The target is a ketosteroid isomerase homolog from Pseudomonadota.

Target sequence: MSDTDDVTAASERFYAALSRMAQGSADSMSEAWEHTAGVTALHPVGGREEGWDAVAGSFAAVAGMCSEGRIEMLGREVRTEGDLAYETGTESGRLTMAGRELRVDHRVTNIYHRSAEGWRMVHHHTDISPALLQIVEEARRPAGG

Starting binder: QKAFEKVEDAFEAFMRNPAFRRAFRKMKRAFERQMRRAEESGASEKSLRQIEKAFARALYFLIILAREEEQKQ

Predicted starting complex, target first:
């Protein structure tokens, strides 16, 4: 098996976990991610989570809002260099959050690291969702302004 | 004053919608579970604060989403 095949399998584990998050449980993220202080996630709503506890918490918090959905990687391109790999593409799908259906369609860059336990995610970085950003920005403006 | 009024309006919309109330309860249970797991694994206070911040961010977004839903009606 090539390193690219192994990284693709790690990516598939992450996207299965992400779809389970969209269905209400983030427990599968534990098997997709490296559990170290250096892992990071930058989500479509903005912000930067650093360290496994923060990353796990952020996925669990989102799962708390979700009841059904599926998210997949489209246009996957993978490159490996030693024990690091990066992956680019588009996260595409939909999820239901607090009874409201939302579309997922944003570019993504993922980074994986190989250890004795195999390849695991260490970085997940998406576009900011323009629709979600606009909702947040409208809510931050003073009332009547 | 205006920031307080905006937050109050969003909270009221949040409380009127059963789907948002259910999401809040699920999020609270998920928060409690993640805090227990981290404490049992010996997480530092910094790690615990990071979990708190992640959940606070999600709650803020949930409240904002409720406000947007109210405004579209």
């Amino acid at each position: 098996m090539s390193d690219t095949d192994d990284v693709t399998a790690a990516s598939e584990r992450f996207y299965a976990a992400l779809s389970r998050m969209a269905q209400g449980s983030a427990d599968s993220m534990s098997e997709a991610w490296e559990h170290t202080a250096g892992v990071t996630a930058l989500h479509p709503v903005g912000g930067r989570e650093e360290g496994w506890d923060a990353v796990a918490g952020s996925f669990a918090a989102v799962a708390g809002m979700c009841s059904e959905g599926r998210i997949e990687m489209l246009g996957r391109e993978v490159r490996t260099e030693g024990d690091l790999a990066y992956e680019t593409g588009t996260e595409s799908g939909r999820l239901t959050m607090a009874g409201r259906e939302l579309r997922v369609d944003h570019r993504v860059t993922n980074i994986y690291h190989r250890s004795a336990e195999g390849w695991r995610m260490v970085h997940h970085h998406t576009d900011i969702s323009p629709a979600l950003l606009q909702i947040v920005e409208e809510a931050r403006r003073p009332a009547g302004g | 004053q205006k920031a307080f009024e905006k937050v109050e309006d969003a909270f009221e919309a949040f409380m009127r919608n059963p789907a948002f109330r259910r999401a809040f309860r699920k999020m609270k249970r998920a928060f409690e579970r993640q805090m227990r797991r981290a404490e049992e694994s010996g997480a530092s206070e910094k790690s615990l604060r990071q979990i708190e911040k992640a959940f606070a961010r999600a709650l803020y977004f949930l409240i904002i989403l409720a406000r947007e839903e109210e405004q579209k009606q």

Every structure and every effect on binding described here is computed, not measured.

The first mutant is K2Y/A54Q. In the starting binder, which is the initial baseline, K2 grazes target P142 and A143, and A54, on the third helix, rests against target S58. The pair is predicted to diminish binding sharply. No reliable complex emerges. Glutamine may be too long for the space beside S58, though either substitution could be responsible.

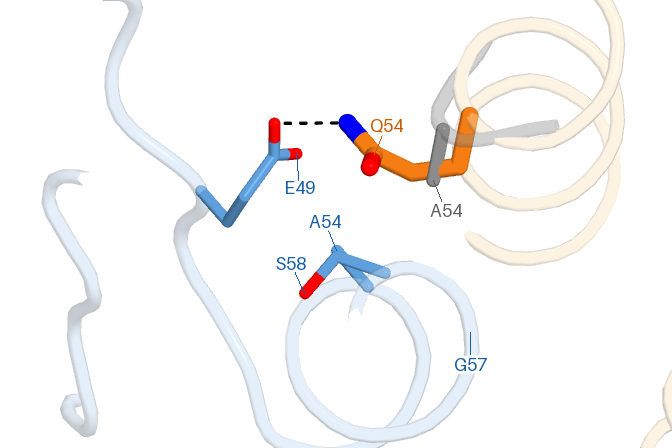
A54Q near target E49, A54, G57 and S58, with the old side chain gray, the new one orange and the target blue. In every panel, a dashed line is a polar contact in that particular model; the text goes by what most predictions agree on, which may be fewer bonds.

K2W/F55N changes the same lightly engaged lysine along with F55, which brushes target A61. Predicted binding falls steeply, and the binder has no well-defined placement. Asparagine may be a poor replacement for a nonpolar ring here, but the tryptophan's effect cannot be separated.

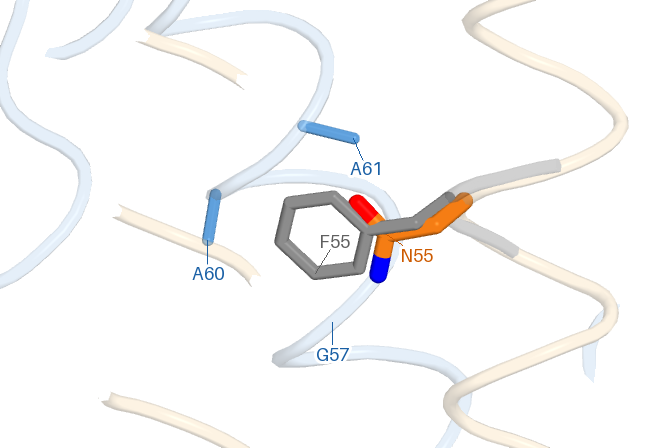
F55N beside target G57, A60 and A61.

A19I/I51K alters binder A19, on the second helix against target A98, and I51, on the third against target D53. Together they are predicted to greatly diminish binding. The model cannot dock this mutant convincingly, so a possible charge pair with D53 evidently does not make up for whatever is disturbed.

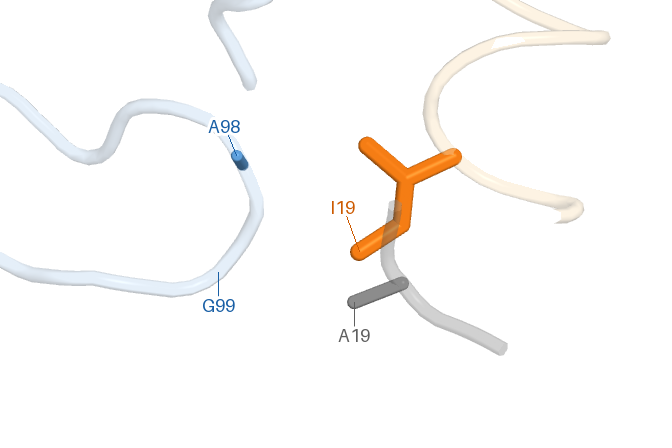
A19I next to target A98 and G99.

Q50R replaces a binder glutamine that lies against target A54. This substitution is predicted to boost binding. The arginine reaches target E50, lying along it and forming a salt bridge, so the gain probably comes from a long, positive side chain meeting an acidic loop. Q50R joins the baseline.

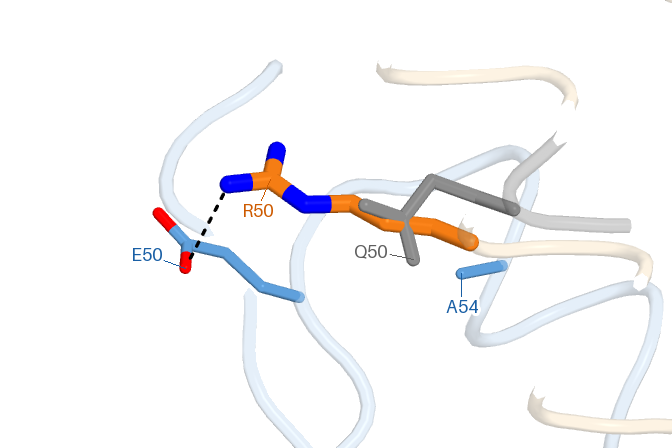
Q50R with target E50 and A54.

A58L enlarges a third-helix alanine that touches target A61. Predicted binding is essentially unchanged. Leucine keeps that contact and adds target V62 and M65, so there seems to be room for it, but the extra nonpolar contact brings no clear benefit. The baseline keeps alanine.

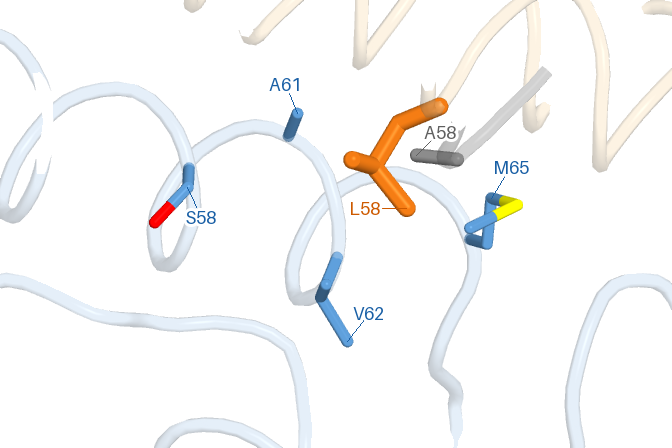
A58L among target S58, A61, V62 and M65.

R57Y removes a binder arginine that leans on target G47 and forms a salt bridge with E49. The change is predicted to diminish binding severely, leaving no trustworthy bound structure. Tyrosine cannot supply the positive charge, which suggests that the pairing with E49 is an important anchor.

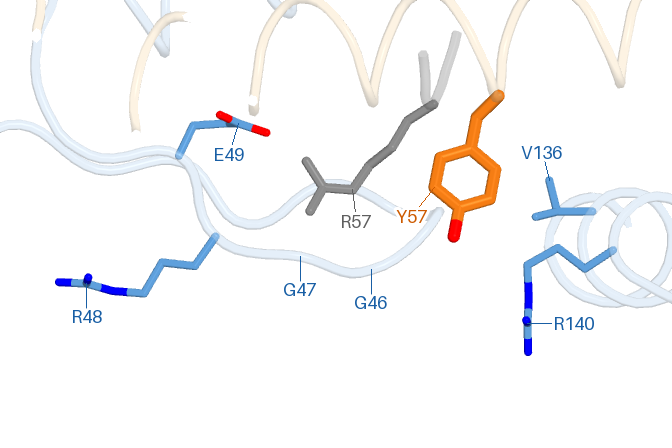
R57Y near target G46, G47, R48, E49, V136 and R140.

A54I/F61P changes the binder alanine beside target S58 and the phenylalanine nestled among target V45, M65, M97 and L132. A large loss of binding is predicted, and the complex becomes uncertain. Proline both removes the ring and tends to break helices, while isoleucine may add crowding.

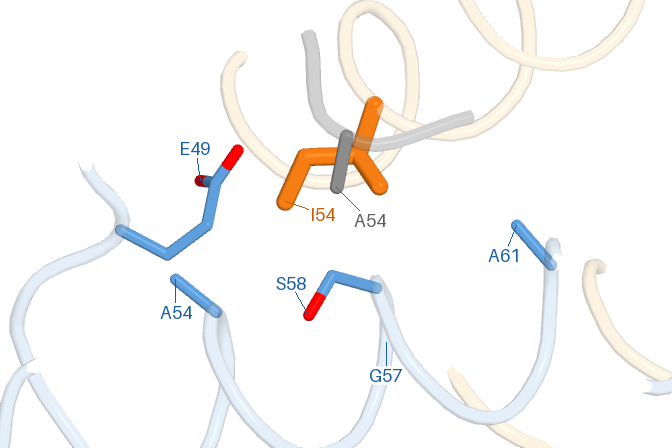
A54I with target E49, A54, G57, S58 and A61.

In A23I/I51H/F55T, binder A23 starts against target M65 and A98, I51 against D53, and F55 across G57, A60 and A61. The combination is predicted to diminish binding heavily. Without a credible arrangement to inspect, the cause stays open: added bulk at 23 and lost nonpolar surface at 51 and 55 are all plausible.

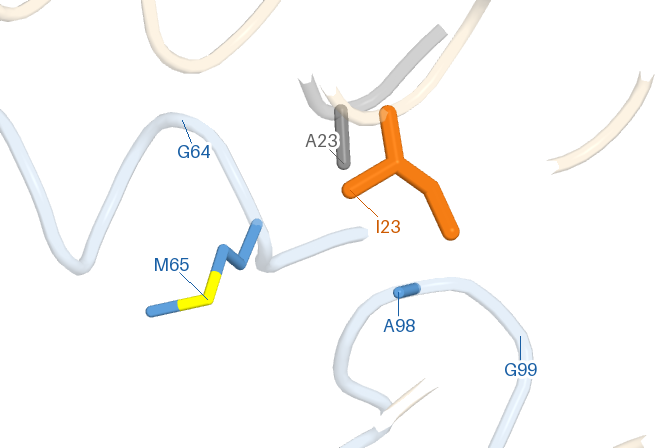
A23I, overlaid on the baseline's pose, near target G64, M65, A98 and G99.

S47A removes a binder hydroxyl that hydrogen-bonds to target D53. It is predicted to leave binding about where it was. Alanine only skims D53, so the hydrogen bond appears dispensable, perhaps because water competes for it. Serine stays in the baseline.

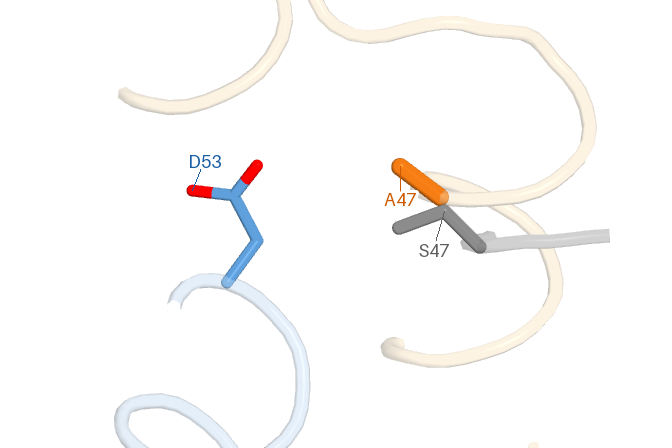
S47A beside target D53.

F55Y/F61H changes two binder phenylalanines, one covering target G57, A60 and A61, the other contacting V45, M65, M97 and L132. Binding is predicted to drop drastically, and no dependable binding mode is found. Both substitutions put polar atoms against largely nonpolar surfaces, which may explain the loss.

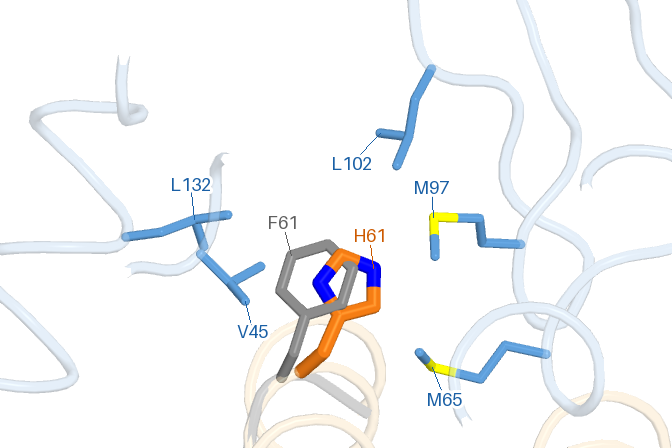
F61H, overlaid on the baseline's pose, among target V45, M65, M97, L102 and L132.

A43G/F61Y/L62I involves a binder loop alanine at the fringe of target D53, the same F61, and L62, which meets target M65. This mutant is predicted to diminish binding greatly. Its position on the target is unresolved. A buried hydroxyl, altered branching beside M65 or a looser loop could each contribute.

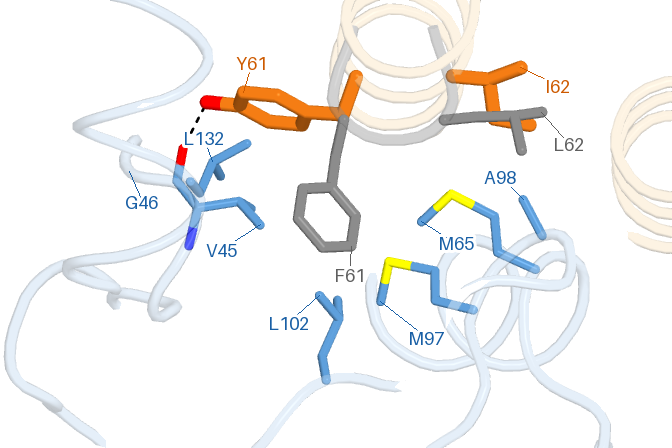
F61Y/L62I with target V45, G46, M65, M97, A98, L102 and L132.

A23V modestly enlarges the second-helix alanine that touches target M65 and A98. Even this small addition is predicted to diminish binding sharply. Valine keeps M65 but loses A98, and binder A19 also leaves A98. Binder M27 trades target A61 for G64, and F61 gains target V136. A branched side chain seems to shift the helix away from the A98 loop, which would also fit the earlier mutant containing A23I.

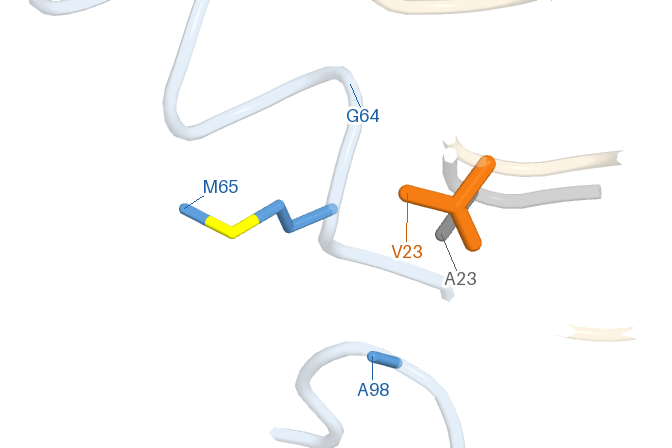
A23V near target G64, M65 and A98.

M27A/A38G trims binder M27, which lies against target A61 and M65, and A38, which has only a glancing contact with target D53. The prediction is much weaker binding, with no settled complex. Losing the methionine could leave a nonpolar gap, and glycine could destabilize the second helix.

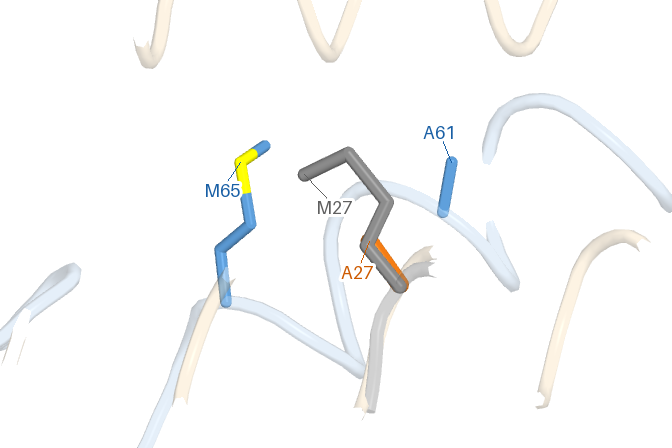
M27A beside target A61 and M65.

K26R/E68D preserves both charges. Binder K26 touches target G64 and hydrogen-bonds to the backbone of C66, while binder E68 forms a salt bridge with target R100. The pair is predicted to boost binding. R26 keeps the lysine's contacts and adds hydrogen bonds to the target backbone at G24, A63 and G64. D68 retains the bridge and touches target I135. Arginine's multiple donors probably suit the exposed carbonyls at the end of this target helix, though neither substitution is tested alone. Both enter the baseline.

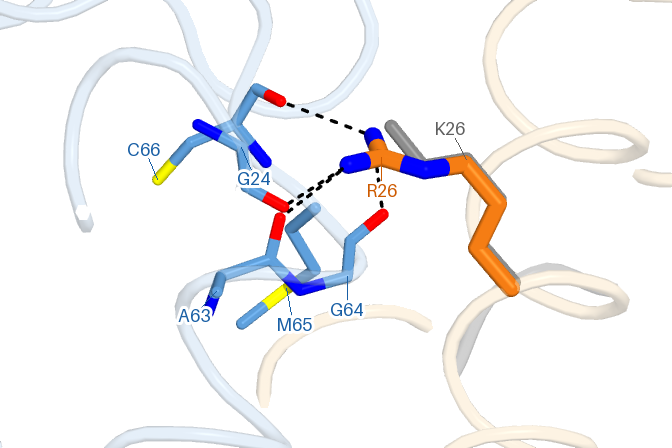
K26R with target G24, A63, G64, M65 and C66.

Q34H/D68A/K72R changes binder Q34, which rests on target G57 and A60, D68, which engages R100 and I135, and K72, which sits near the like-charged R100. A further boost in binding is predicted. H34 extends its contact to target A56, A68 gives up the salt bridge and settles against E138 and A139, and R72 remains near R100. Binder L65 gains target M97 and Q71 hydrogen-bonds to the R141 backbone, while binder A30 loses target A60. A closer fit at the binder's C-terminal end may outweigh the lost bridge, but the credit cannot be divided. All three are carried forward.

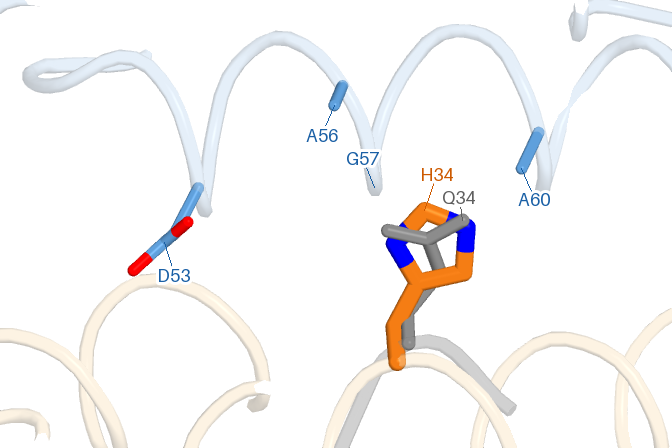
Q34H near target D53, A56, G57 and A60.

R50Y/A54V/A68E changes the binder's partner for target E50, its alanine at S58 and its alanine at E138 and A139. These are predicted to diminish binding markedly. Y50 touches target A54 with no salt bridge, V54 presses on target A54, G57 and S58, and E68 touches I135. Binder M27 and A58 lose target A61 and R57 loses G47, although I64 gains target A139. The missing charge pair and extra bulk at 54 are plausible causes.

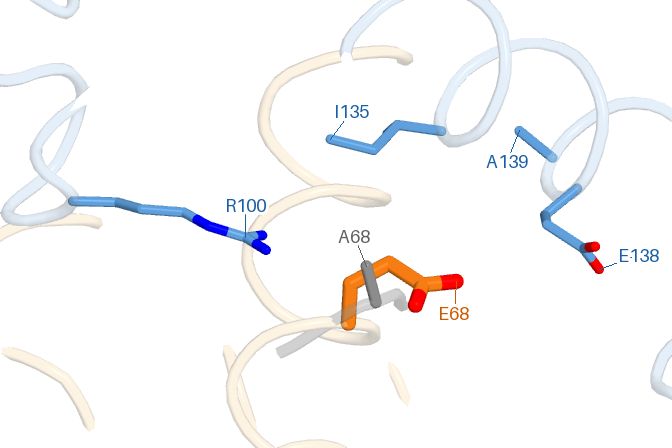
A68E with target R100, I135, E138 and A139.

I51R/F61W replaces the binder isoleucine against target D53 and the phenylalanine now contacting target M65, M97, L132 and I135. Predicted binding is far weaker. R51 does form a salt bridge with D53, but W61 touches V45 and V136 in place of its former partners. The second helix shifts too: binder A19 loses target A98, A23 swaps M65 for A98, and R26 loses its bond to G24. Tryptophan may not fit the phenylalanine's site, and new charge pairs, including binder R37 with target D27, do not compensate.

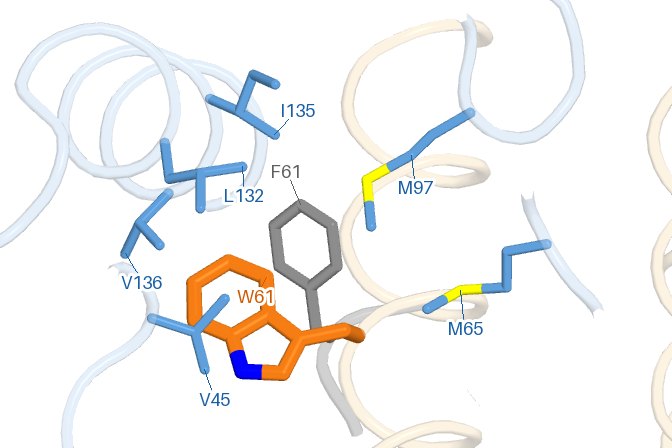
F61W among target V45, M65, M97, L132, I135 and V136.

R67Q replaces a binder arginine that lies against target A139 and hydrogen-bonds to its backbone. No appreciable change in binding is predicted. Glutamine hardly reaches A139, and binder Q71 loses its bond to target R141, so these peripheral hydrogen bonds appear to matter little. The baseline keeps arginine.

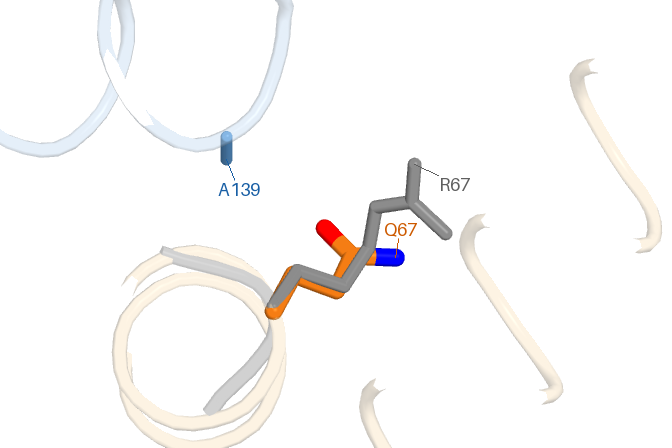
R67Q beside target A139.

The best design differs from the start by K26R/Q34H/Q50R/E68A/K72R. It has a confidently modelled interface and is predicted to bind far better than the starting binder.

Final binder: QKAFEKVEDAFEAFMRNPAFRRAFRRMKRAFERHMRRAEESGASEKSLRRIEKAFARALYFLIILARAEEQRQ

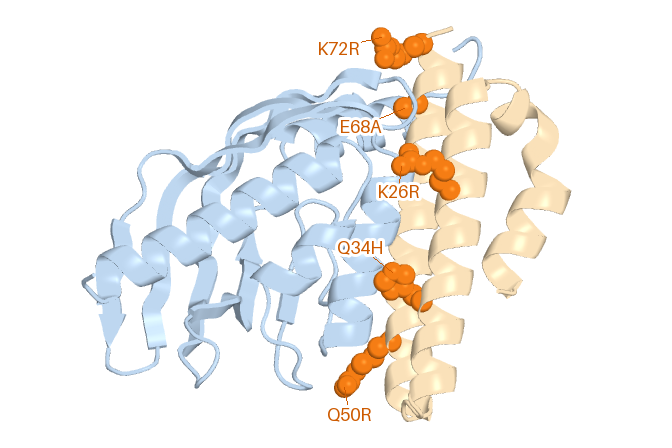
The final complex, with the target pale blue, the binder pale orange and the side chains that differ from the start as orange spheres.

The predictions favor a nonpolar core over target A61, M65, M97, L132 and I135, supplied by binder M27, F55, F61, L62 and L65. Phenylalanine looks safest at 55 and 61, although its replacements all come with other substitutions. Binder 23 favors alanine over branched residues, and the same caution may apply at 19 and 54. Position 58 accepts leucine without benefit.

Around the core, the predictions favor arginines at binder 50 and 57 facing target E50 and E49, and another at 26 bonding to the backbone around G64. H34 and A68 fit well as part of a combined change, while the hydrogen bonds from binder 47 and 67 seem optional. The changes to avoid are bulk at close-set alanines, loss of the charge at 57, and polar or oversized replacements in the core. Every mutant that replaces binder I51 with a basic residue is also predicted to bind much more weakly, despite the nearby target D53.